# Mutating a minibinder against a coral roadblock dynein light chain

The target was the dynein light chain roadblock from Scleractinia: MAERATGEVKDVLKRIEDHENVVGVIIVDKDGQAIHSTLDAMETSYYIQHCSTLTAIARSTIRETDPTDDIQFFRIRTKKFEIMLAPERDYLLIVLQNIKTAGKFP

The starting design was a 73-residue minibinder: DDLYATMLDIELVEDANGNIVIGSIVYRREPKANIPKDSLAGLALQPARLVRKNGPRFKRIVLGEESDEDEDQ

Computed backbone of the complex, before any changes:
């Protein structure tokens, strides 16, 4: 049997999850449910709640700046970690990455 | 069809009282050719492509409910 699309999706997810310092990967559907998560239920719910709100605000801000534009990727960086958010249609990808800081923001 | 990825970078910092505040917000359009495909940013853009390619099937694949089999109906 051919497994071209299934293998491609799973391979991309594995590459993200195995990337250096990635500590969490969540995919959220239109109903706010995690269809994939590497984190426990409590952490998953926490990030979905806040990241969905942040994403909605970010998309609204971009539309006010340029109504023909839509955010494809945004990052929230702190001293300790970075949250990457990639919305597409009815889905949101959340990636959490630890960052060892050298006292400089790049 | 897009040559650019619209990106928003937000830095959060801690003030002297331990409060988290916004340090910077940067809005930019990054040429996709400048985003290395093996970087985390480049990889994170791939699920968006796969959502567009696979449509409703994307969710079923992620949940492990689908393979490259024929349609049920």
């Amino acid at each position: 049997m051919a497994e071209r699309a299934t293998g491609e999706v799973k391979d991309v997810l594995k590459r993200i999850e195995d990337h250096e310092n990635v500590v969490g990967v969540i995919i959220v559907d239109k109903d706010g449910q995690a269809i994939h998560s590497t984190l426990d239920a409590m952490e998953t719910s926490y990030y979905i709640q806040h990241c969905s709100t942040l994403t909605a605000i970010a998309r609204s801000t971009i539309r006010e700046t340029d109504p023909t534009d839509d955010i494809q990727f945004f990052r929230i960086r702190t001293k300790k970690f970075e949250i990457m958010l990639a919305p597409e249609r009815d889905y949101l990808l959340i990636v959490l990455q630890n960052i060892k800081t050298a006292g400089k923001f790049p | 069809d897009d040559l650019y990825a619209t990106m928003l970078d937000i830095e959060l910092v801690e003030d002297a009282n331990g409060n988290i505040v916004i340090g910077s917000i940067v809005y930019r359009r990054e040429p996709k050719a400048n985003i290395p495909k093996d970087s985390l940013a480049g990889l994170a853009l791939q699920p968006a492509r796969l959502v567009r390619k696979n449509g409703p099937r994307f969710k079923r694949i992620v949940l492990g409910e689908e393979s490259d089999e024929d349609e049920d109906q």

The binder's first strand paired with the target's strand from Q72 to R77. Its first helix lay against target V12, I16, F73 and E88, and its second reached target V9, I27, I35 and Y91. All structures and outcomes here were computed, not measured. Each mutant was compared with the current lead, initially the starting design.

## 1. L40Y

Binder L40, in the first helix, packed against target H19, V22, M84, V95 and Q97 and made a backbone hydrogen bond to H19. The L40Y mutant was predicted to lose much of its affinity. It could not be placed reliably on the target, perhaps because tyrosine was too bulky and polar for this largely hydrophobic pocket.

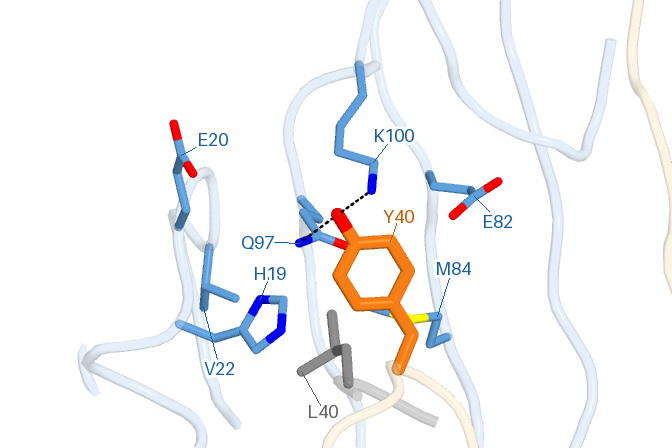
L40Y near target H19, V22 and M84, with the old side chain gray, the new one orange and target residues blue. Throughout, dashed lines are the polar contacts of just the one model drawn; some don't hold up in repeat predictions, and the text doesn't count them.

## 2. D2H

Binder D2, in the N-terminal loop, only grazed target Q72. Swapping in histidine left predicted binding about the same. It found no steady partner, suggesting that this position contributed little, and the mutation was not kept.

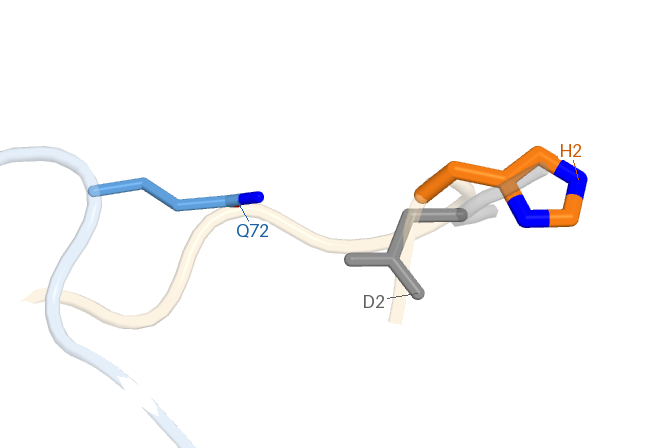
D2H beside target Q72.

## 3. A48L

Binder A48, in the first helix, rested on target E88. A48L made the binder less potent in the prediction. Leucine reached target V12 and Y91, but binder R52 lost its salt bridge to target E88, and binder P47 left target L93. The larger side chain probably displaced its neighbors.

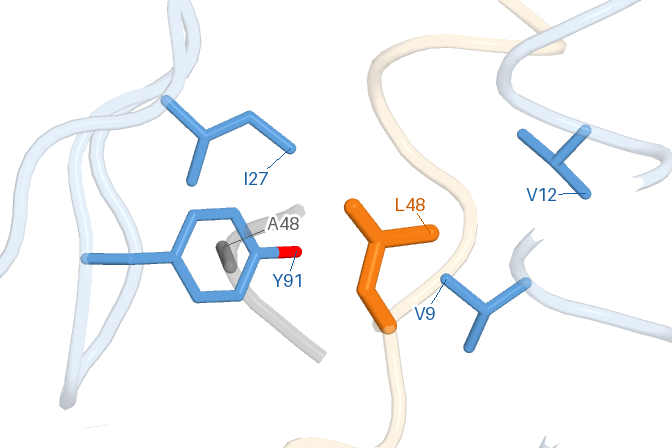
A48L near target V12 and Y91, with the old binder laid onto the new pose.

## 4. L40F

This mutation returned to the binder leucine nestled among target H19, V22, M84, V95 and Q97. Applied to the current lead, L40F disfavored modelled binding. Phenylalanine touched the same residues but lost the backbone hydrogen bond to target H19. Together with L40Y, this suggested a pocket ill-shaped for aromatic rings.

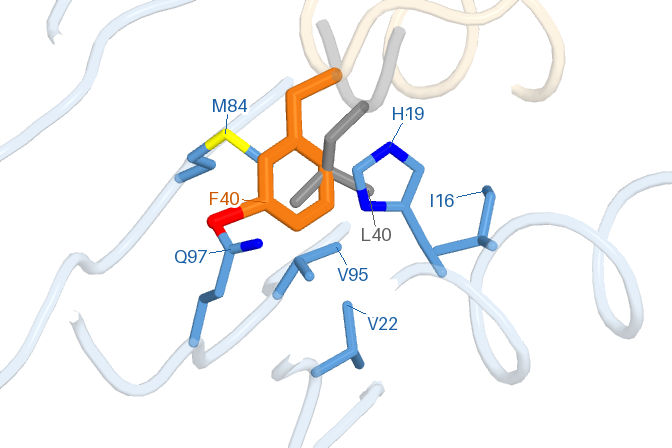
L40F among target H19, V22, M84 and V95.

## 5. K59G

Binder K59, in the second helix, formed a salt bridge with target D29 and lay against target I35 and Y91. K59G seemed to hurt predicted binding. Glycine gave up the salt bridge and nearly all the packing, so lysine's charge and long stem may both have mattered. Glycine also tends to destabilize helices.

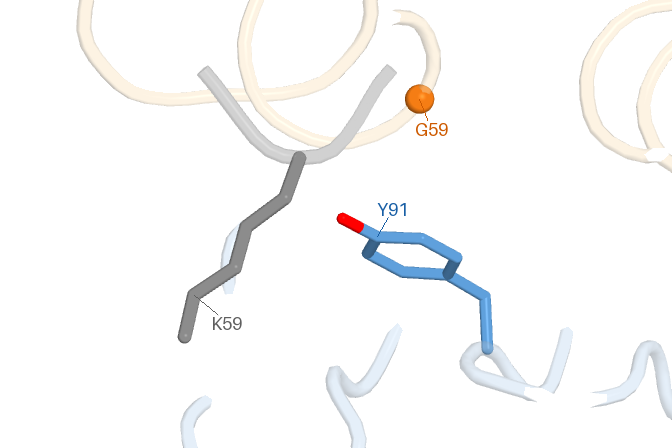
K59G near target Y91, with the old binder laid onto the new pose.

## 6. A5K

Binder A5, in the first strand, made only glancing contact with target Q72. The A5K mutant suffered a large loss of predicted affinity. No trustworthy binding pose emerged, and alanine's sparse contacts did not explain why.

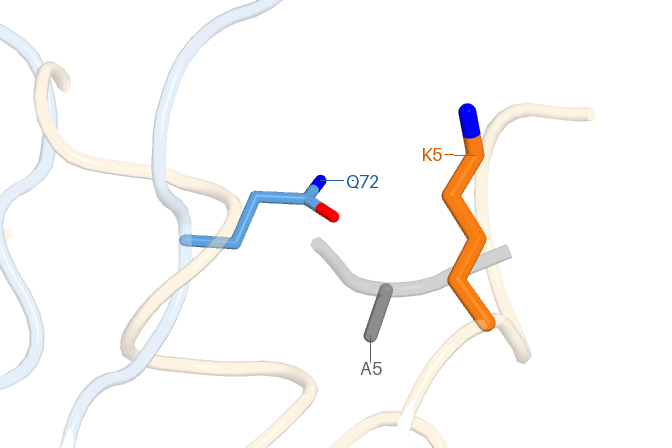
A5K near target Q72, with the mutant laid onto the earlier design's pose.

## 7. R52Y

Binder R52, in the first helix, packed on target E88 and R89 and formed a salt bridge with E88. Introducing tyrosine severely impaired computed binding. It packed on and hydrogen-bonded to target R89, but the bridge to E88 vanished, as did one between binder R49 and target E8. A neutral ring apparently could not replace the charge pairing.

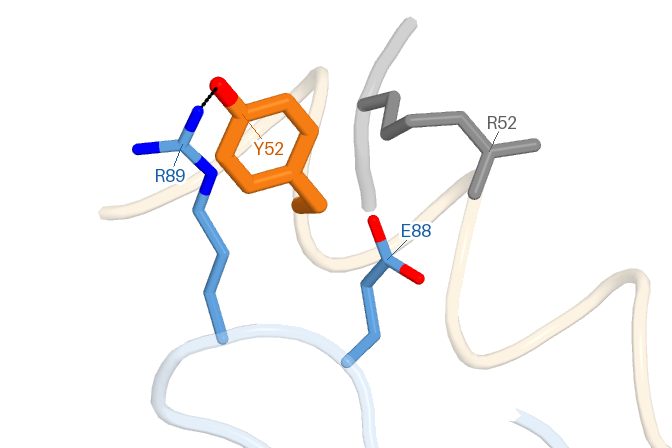
R52Y beside target E88 and R89.

## 8. Q46I

Binder Q46, in the first helix, touched target V12. Q46I rendered the binder more potent in the model and became the current lead. Isoleucine kept that contact, while binder A44 gained packing on target M84 and binder A5 on target Q72, although binder T6 lost backbone hydrogen bonds. A nonpolar side chain may have suited the target's valine better.

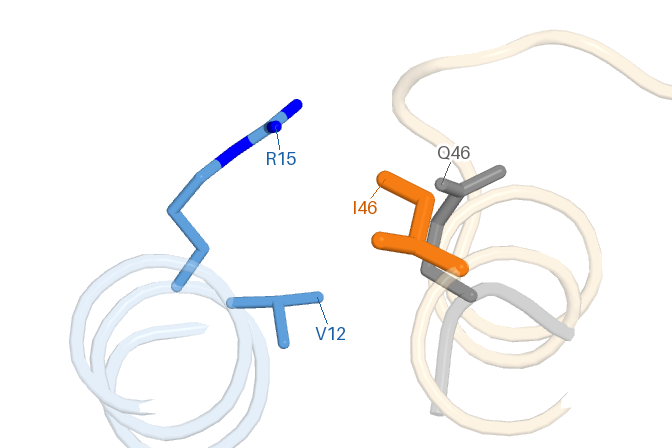
Q46I beside target V12 and R15.

## 9. F58L

Binder F58, in the second helix, spanned target V9, I27 and Y91. On the current lead, F58L strongly disfavored predicted binding. Leucine retained only target V9 and was probably too small to fill this hydrophobic patch.

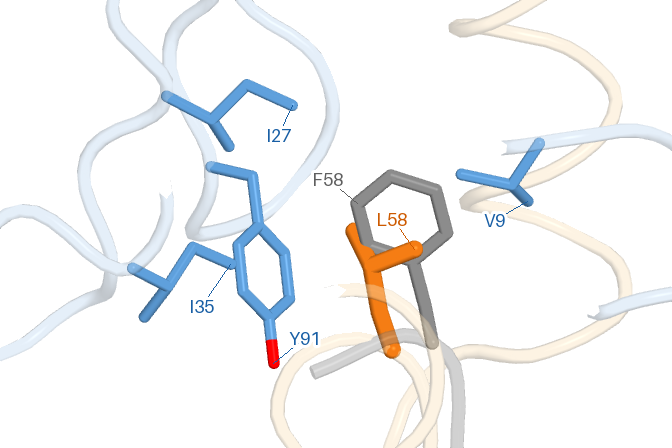
F58L near target V9, I27 and Y91.

## 10. I46Q/P47D/N54L

These mutations all lay in the binder's first helix. I46, reverting here to glutamine, and P47 both packed on target V12, while N54 just brushed target A5. The combination seemed to help modelled binding and became the current lead.

Binder Q46 still touched target V12, D47 packed on target L93, and L54 settled against target A5. Removing a proline may have relaxed the helix, and leucine may have added hydrophobic contact, but no mutation could be credited individually.

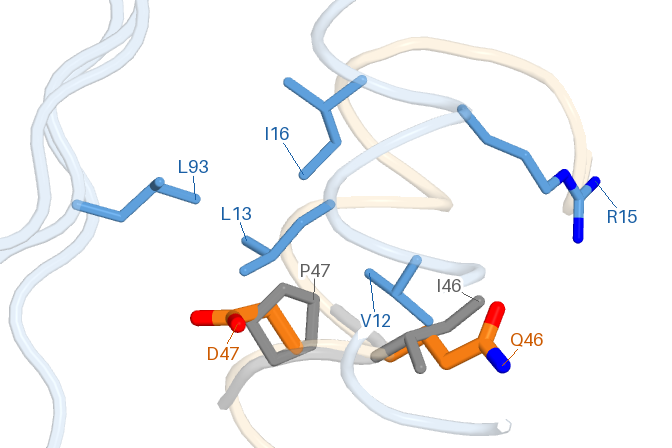
P47D and I46Q near target V12, R15 and L93.

## 11. F58L

In the new lead, binder F58 still covered target V9, I27 and Y91. The F58L mutant was again predicted to lose substantial affinity. Leucine reached target V9 and Y91 this time but still missed I27, reinforcing the inference that the patch needed the ring's full reach.

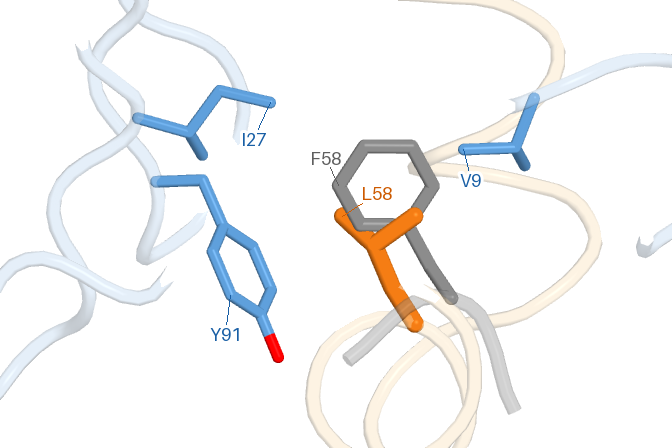
F58L among target V9, I27 and Y91.

## 12. R52M

Binder R52 still contacted target R89 and paired with target E88. Swapped into the current lead, R52M impaired predicted binding. Methionine packed on target E88, Y91 and L93, and binder D47 gained a salt bridge to target R15. As with tyrosine, the new contacts apparently did not repay the lost charge pair with target E88.

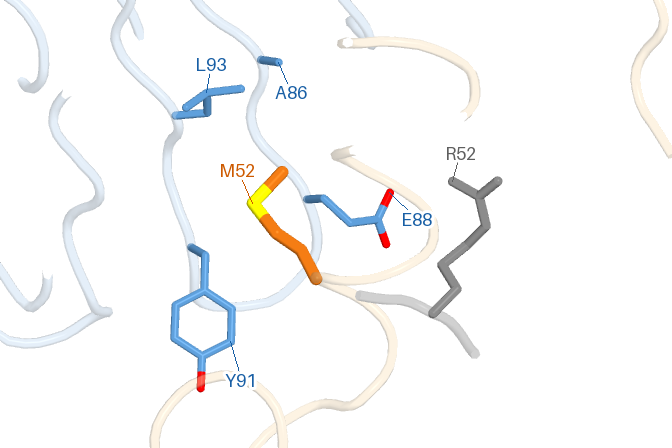
R52M near target E88, Y91 and L93, with the old binder laid onto the new pose.

## 13. L8T

Binder L8, in the first strand, packed on target I71 and made backbone hydrogen bonds with target F73 and R75. L8T left the binder less potent in the calculation. Threonine preserved the hydrogen bonds but lost the packing, suggesting that strand pairing needed hydrophobic side-chain support.

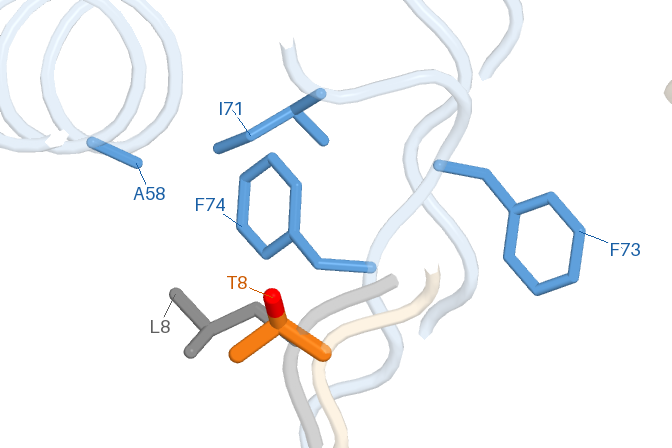
L8T near target I71, F73 and F74.

## 14. M7F

Binder M7, also in the first strand, lay on target F73. Applied to the current lead, M7F favored predicted binding and was carried forward. Phenylalanine touched both target F73 and R75, and binder T6 regained a backbone hydrogen bond with target F73. An aromatic ring can pack against both another ring and an arginine, which may have steadied the paired strands.

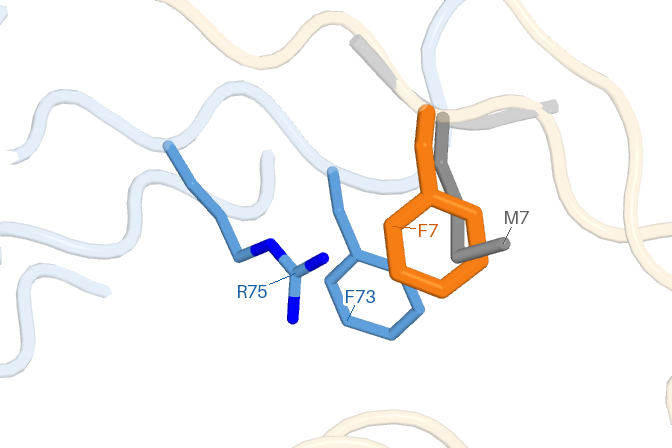
M7F beside target F73 and R75.

## 15. I10N

Binder I10 packed on target F74 and extended the strand pairing to target R75 and R77. I10N seemed to hurt computed binding badly. Asparagine held no steady contact, and the binder shifted on the target. Being polar and less suited to strands, it probably removed a hydrophobic anchor.

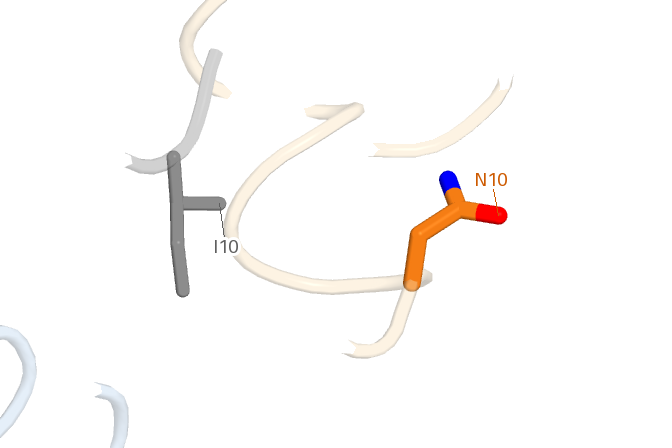
I10N, with the old binder laid onto the new pose and no target residue close enough to draw.

## 16. E11L

Binder E11, in the first strand, scarcely reached target R77 and F105. The E11L mutant roughly kept its predicted affinity and was not adopted. Leucine packed on both residues, but binder L8 lost contact with target I71, possibly cancelling the gain.

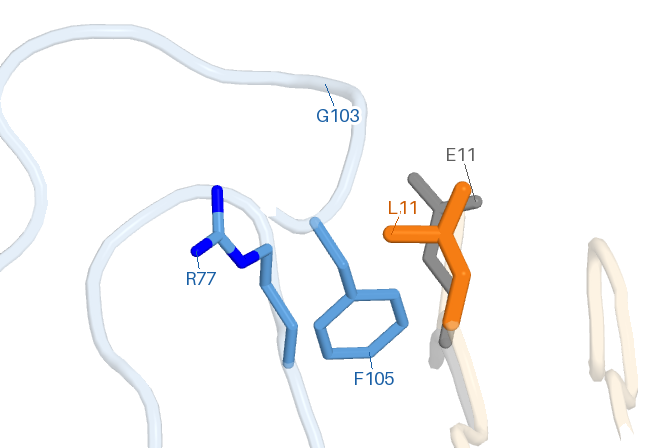
E11L near target R77 and F105.

## What the predictions favored

The best design carried M7F/P47D/N54L and was predicted to bind far better than the start: DDLYATFLDIELVEDANGNIVIGSIVYRREPKANIPKDSLAGLALQDARLVRKLGPRFKRIVLGEESDEDEDQ

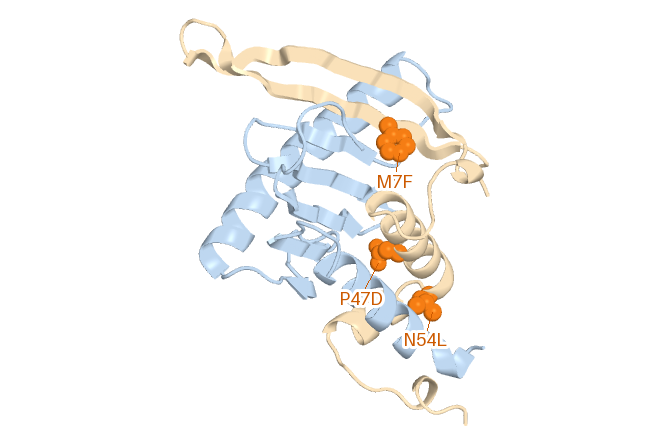
The final complex, with the target pale blue, the binder pale orange and side chains that differ from the start as orange spheres.

The predictions favored a binder strand paired with target Q72 to R77, with an aromatic ring at binder position 7 and hydrophobic side chains at 8 and 10. In the binder's helices, they favored leucine at 40 for the pocket around target M84, and phenylalanine at 58 to span target V9, I27 and Y91. Positive charges at binder 52 and 59 suited target E88 and D29. Binder D47 and L54 were supported only in combination, while the mutations tried at 2 and 11 made little difference.

The changes to avoid, on these predictions, were aromatic rings at binder 40, larger residues in place of alanine at 5 and 48, polar residues at 8 and 10, a smaller side chain at 58, and removal of the charge at 52 or 59.